# Fitting a minibinder to a Roadblock/LAMTOR2 domain

An exposed strand edge needs hydrogen-bond partners, while the nonpolar side chains beside it favor shelter from water. This site on a Roadblock/LAMTOR2 domain-containing protein from unclassified Theionarchaea poses both problems to an 80-residue minibinder.

Target sequence: MLDVNRFLTKVPGVNGVFLMKNNRIVQSTFKKDVDILLKDLSLITEALKEKYGTVQKISMSGDRNLFFFYHKNMILGIEGDRTISLPLLNIQARVFFKKIDESNQ

Starting binder: MKSLVLFFSSFFSELLREIFELFIYVLKNASPFLLENKISPLRIEVEIDGENYVLEAEINEDGKIKAAAVRKPNPKEEKK

All structures and binding effects here are computed predictions, with no experimental measurements behind them. Each mutant is made from and compared with the reference, the best design so far.

## 1. L15I, N37D, R43Q, I44A

Binder Leu15 and Ile44 rest against target Tyr52 and Met60, respectively. Binder Arg43 pairs backbones with target Ser61, and binder Asn37 makes marginal contact. Is the mutant predicted to be stronger or weaker?

Result: Much weaker. No reliable pose emerges. Alanine may leave a gap beside target Met60, but no replacement is tested alone.

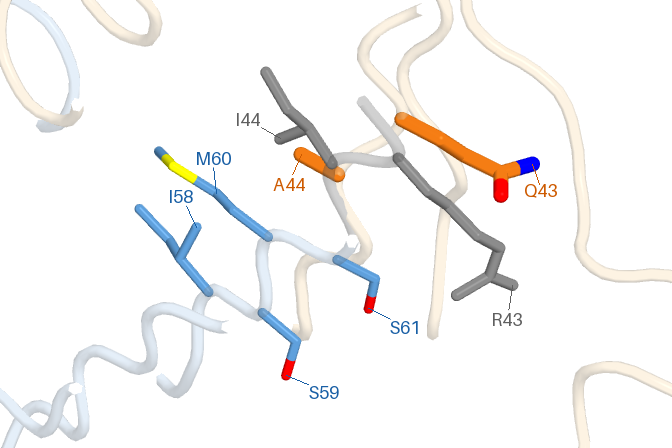
R43Q and I44A near target Ile58 to Ser61, with old side chains gray, new ones orange and target residues blue. Here and below, any dashes link polar atoms that lie close in one sampled model; the text follows the consensus of the predictions, so the two can differ.

## 2. V26I, E36R

In the binder's second helix, Val26 touches target Asp40 and Ile44, while binder Glu36 has no steady partner. Where does the prediction fall: stronger, weaker or unchanged?

Result: Far weaker. The binder cannot be placed confidently, so contacts offer no explanation.

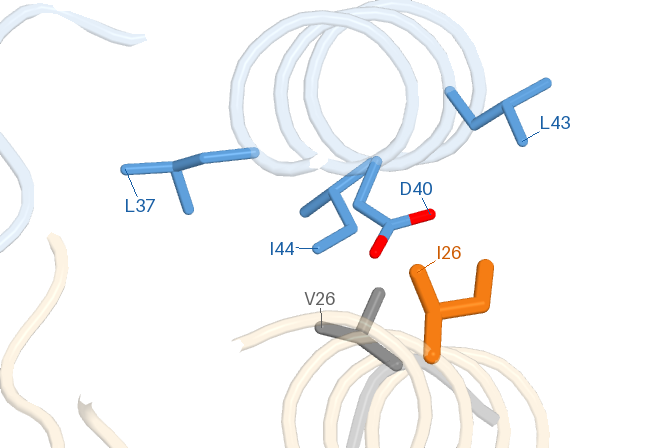
V26I beside target Leu37, Asp40, Leu43 and Ile44.

## 3. E14D, V26L

Binder Glu14 grazes target Tyr52, and binder Val26 meets target Asp40 and Ile44. Do these replacements raise, lower or preserve predicted binding?

Result: They raise it, and this becomes the reference. Binder Asp14 settles against Tyr52, while binder Leu26 adds target Leu37, Leu41 and Met60. Leucine's longer reach plausibly fills a nonpolar hollow, though either replacement could contribute.

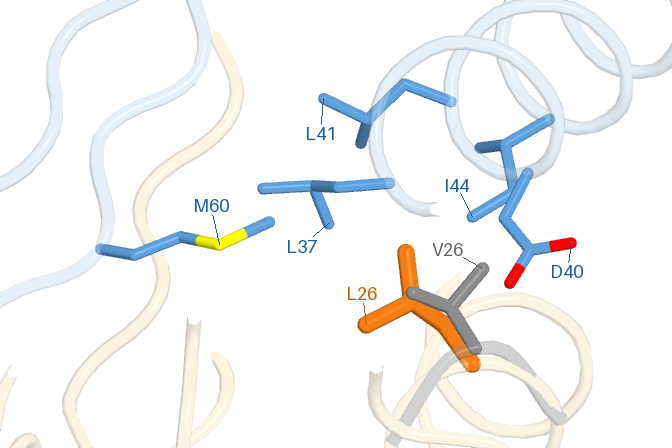
V26L among target Leu37, Asp40, Leu41, Ile44 and Met60.

## 4. L15I, N37S, I48N, D49S

Binder Ile48 touches target Leu48 and Gly53, and binder Asp49 hydrogen-bonds to target Thr54 and Gln56. Binder Leu15 meets target Tyr52; binder Asn37 is peripheral. Should we expect stronger or weaker binding?

Result: Much weaker. The pose shifts, the strand pairing slips, and binder positions 15 and 49 disengage. Changing the strand's end may remove an anchor that holds the strands in register.

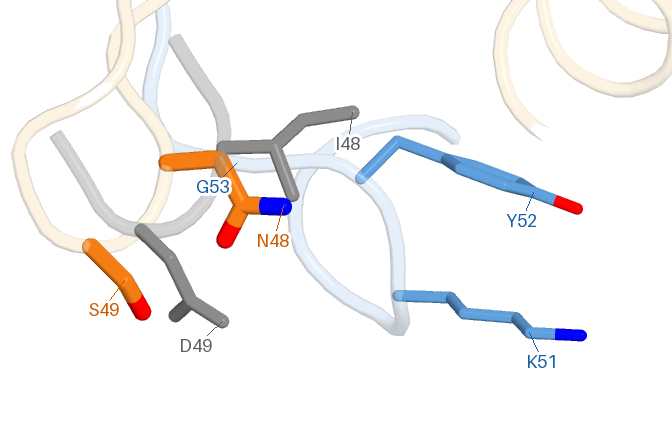
I48N and D49S near target Lys51, Tyr52 and Gly53, with the old binder overlaid on the new pose.

## 5. R43K

Arg43, on the binder's strand, pairs with target Ser61. Is lysine's predicted effect a gain, a loss or no change?

Result: Essentially no change, so the reference stays. The bond persists, as suits an interaction between backbone atoms.

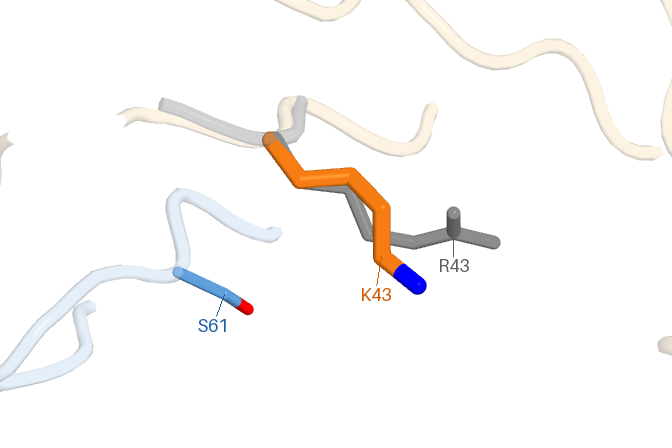
R43K beside target Ser61.

## 6. L15F, I39R, I44K, E47Q

Binder Leu15 touches target Tyr52, binder Ile39 and Ile44 skim target Met60, and binder Glu47 pairs with target Gln56 and Lys57. Does computed binding rise, fall or hold?

Result: It falls sharply, leaving no dependable pose. Placing two positive charges near nonpolar Met60 is a plausible cause.

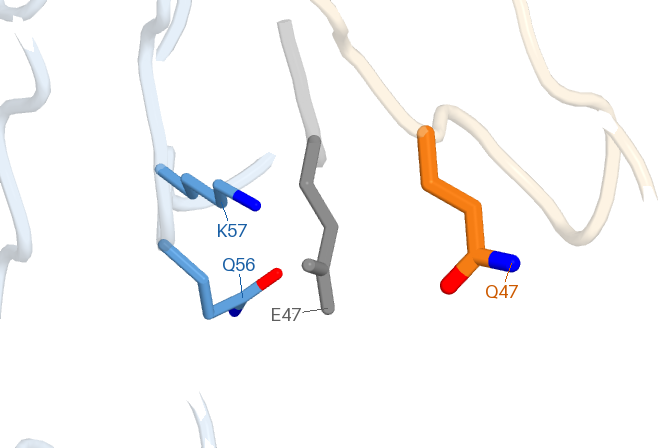
E47Q near target Gln56 and Lys57, with the mutant overlaid on the earlier pose.

## 7. F33W, I39G, R43K, K80Q

Binder Phe33 nestles among target Phe30, Val34, Leu37 and Leu66. Elsewhere on the binder, Ile39 makes light contact, Arg43 pairs backbones and Lys80 is free. Is the prediction stronger, weaker or unchanged?

Result: Far weaker. Binder Trp33 keeps only Leu66 of those partners and adds target Arg64, while binder Gly39 loses contact. Tryptophan may be too bulky, and glycine may loosen the loop.

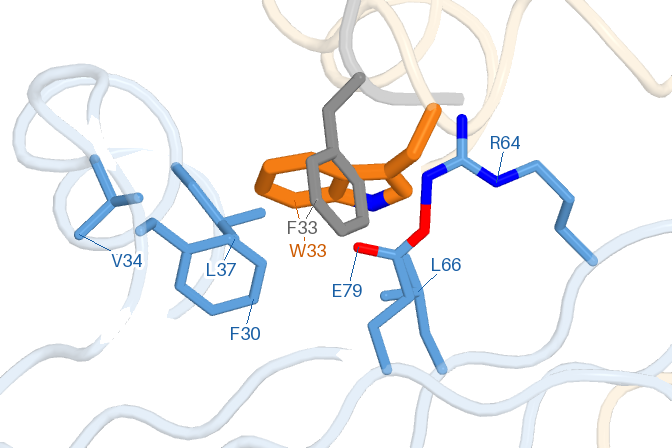
F33W near target Phe30, Val34, Leu37, Arg64 and Leu66, with the old binder overlaid on the new pose.

## 8. L15M, E18M, L26M, E45S

Binder Leu15 and Glu18 touch target Tyr52, binder Leu26 occupies the hollow, and binder Glu45 pairs with target Ser59. Do the replacements raise, lower or preserve modelled binding?

Result: They roughly preserve it and are not kept. Binder Met26 retains leucine's partners, and Ser45 keeps the backbone bond. A flexible nonpolar chain apparently suits the hollow too.

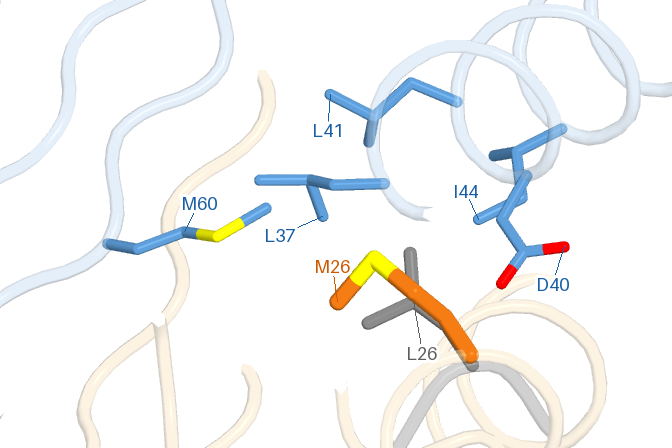
L26M among target Leu37, Asp40, Leu41, Ile44 and Met60.

## 9. R43S, E45D, D49S, G50T

Binder Arg43 and Glu45 pair with the target strand, while binder Asp49 and Gly50 hydrogen-bond around target Thr54 and Gln56. Is predicted binding stronger or weaker?

Result: Much weaker. Strand pairing survives, but the loop loses its bonds to Gln56 and its side-chain bond to Thr54. This turn may depend on aspartate's reach and glycine's flexibility.

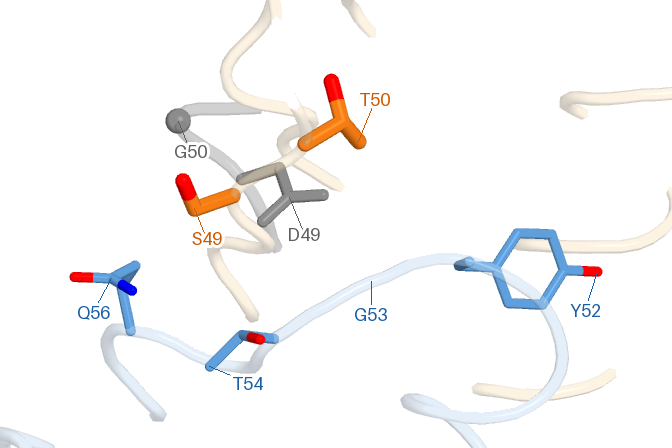
D49S and G50T near target Tyr52, Gly53, Thr54 and Gln56.

## 10. I19L, L34I, I44V, K80R

Binder Leu34 lies against target Leu37; binder Ile19, Ile44 and Lys80 make only glancing contacts. Does this conservative set predict a gain, a loss or no change?

Result: A large loss. Binder Ile34 and Val44 meet target Met60, but binder Leu22 and Phe23 lose target Ala47 and Ile58. The helix may sit less well, though the contacts hardly explain so large an effect.

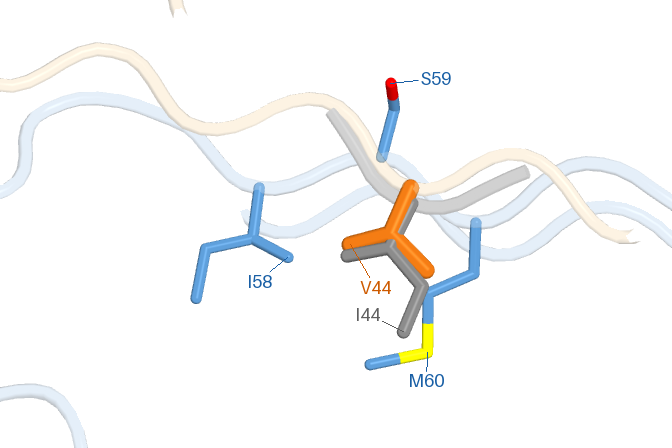
I44V beside target Ile58, Ser59 and Met60.

## 11. L26V, D49N

Binder Leu26 fills the hollow, and binder Asp49 bonds to target Thr54 and Gln56. Does expected binding rise, fall or hold?

Result: It falls. Binder Asn49 keeps those bonds, whereas Val26 gives up target Leu37, Leu41 and Met60. The shorter chain seems the likelier cause, although the lost charge may matter.

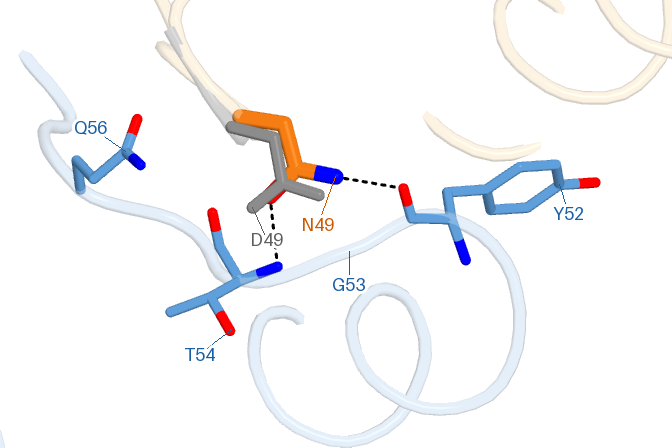
D49N near target Tyr52, Gly53, Thr54 and Gln56.

## 12. Y25H

Tyr25, in the binder's second helix, has no lasting target contact. Does histidine give a stronger or weaker predicted binder?

Result: A stronger one, which becomes the reference. Binder His25 also lacks a steady partner, so direct contacts do not explain the gain.

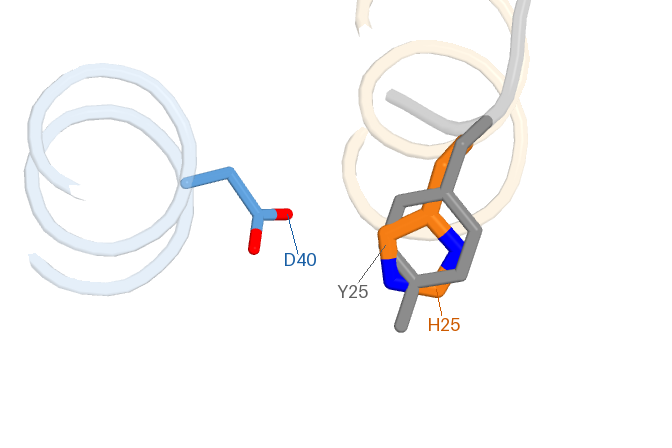
Y25H near target Asp40.

## 13. D14W, K80A

Binder Asp14 now only brushes target Tyr52, and the binder's terminal Lys80 rests on target Pro87. Is computed binding stronger, weaker or unchanged?

Result: Far weaker. Neither new residue holds a contact, and binder Lys38 loses its backbone bond to target Arg64. Which replacement costs more is unclear.

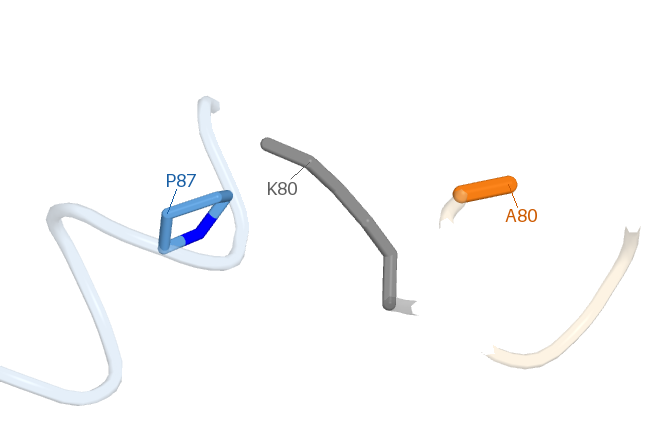
K80A near target Pro87.

## 14. I39D, R43N

Binder loop residue Ile39 now sits against target Met60, Arg64 and Leu66; binder Arg43 pairs with target Ser61. Do the replacements raise, lower or preserve predicted binding?

Result: They lower it greatly. Binder Asn43 keeps the backbone bond, but Asp39 disengages, probably because burying a carboxylate against methionine and leucine is costly.

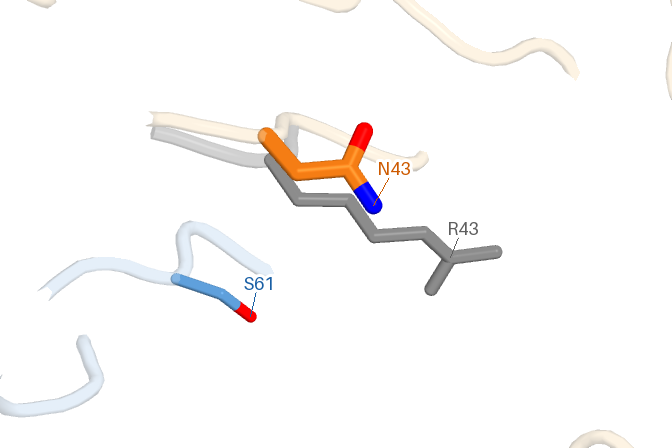
R43N beside target Ser61.

## 15. L15I, S40V, I44V, V46I

Binder Leu15 touches target Tyr52, and binder Val46 touches target Val55 and Ile58. Binder Ser40 and Ile44 graze target Asp63 and Met60, respectively. Should we expect stronger or weaker binding?

Result: Stronger, and all four replacements enter the reference. Binder Val40 gains a backbone bond to target Asp63, binder Val44 settles onto target Met60, and binder Ile15 and Ile46 keep their partners. Beta-branched residues favor extended backbones and may firm up the strand region. L15I and I44V also occur in much weaker mutants, so grouped results cannot judge individual replacements.

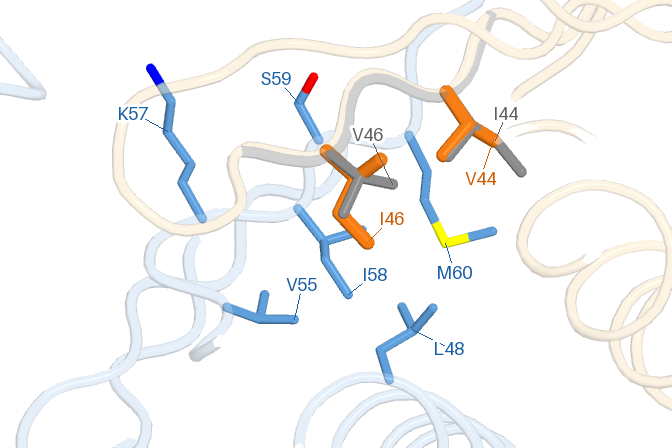
V46I and I44V near target Leu48, Val55, Ile58 and Met60.

## 16. E45T

Binder Glu45 pairs with target Ser59. Is threonine's modelled effect a gain, a loss or no change?

Result: No appreciable change, and the reference stays. The backbone bond remains, suggesting that the charge is dispensable.

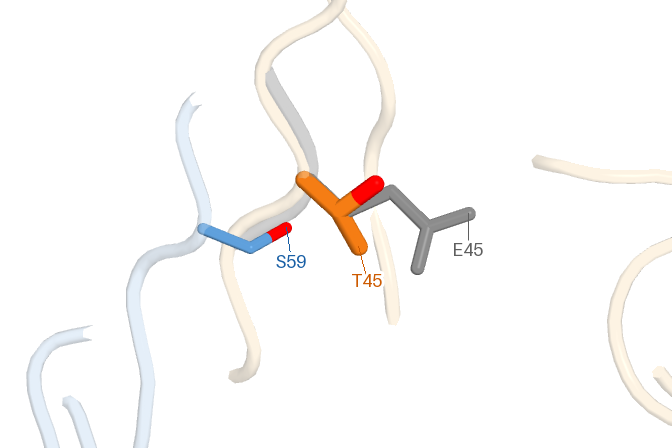
E45T beside target Ser59.

## What the predictions favor

The best design is mutant 15, carrying E14D, L15I, Y25H, V26L, S40V, I44V and V46I. It is predicted to bind far better than the start, with a confidently modelled interface.

Final binder: MKSLVLFFSSFFSDILREIFELFIHLLKNASPFLLENKIVPLRVEIEIDGENYVLEAEINEDGKIKAAAVRKPNPKEEKK

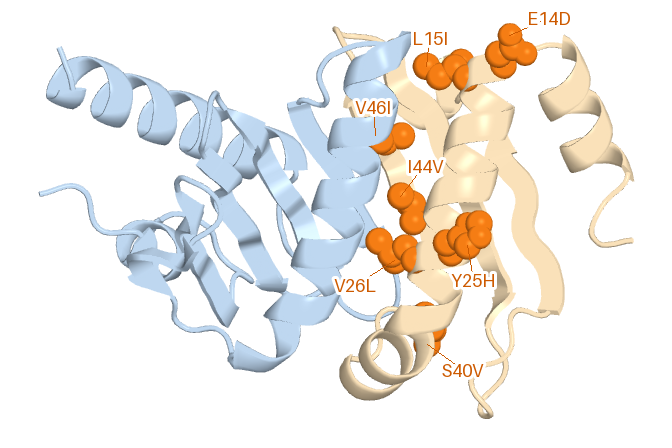
The final complex, with the target pale blue, the binder pale orange and side chains that differ from the start as orange spheres.

The predictions favor a nonpolar helix face beside a paired strand. Binder positions 19, 22, 23, 26 and 33 cover the target's helical surface from Val34 to Leu48, while binder positions 14, 15 and 18 meet target Tyr52. Position 26 appears to suit leucine or methionine, and position 33 phenylalanine.

Binder positions 43, 45 and 47 pair with target Ser61, Ser59 and Lys57 through the backbone, and lysine at 43 or threonine at 45 is tolerated. Aliphatic side chains are favored at binder positions 39, 44, 46 and 48, followed by a hydrogen-bonding Asp49 and Gly50 turn.

Although the evidence comes from grouped replacements, the predictions argue against charges facing target Met60, tryptophan at binder position 14 or 33, glycine at 39, and changes that strip that turn of its hydrogen bonds.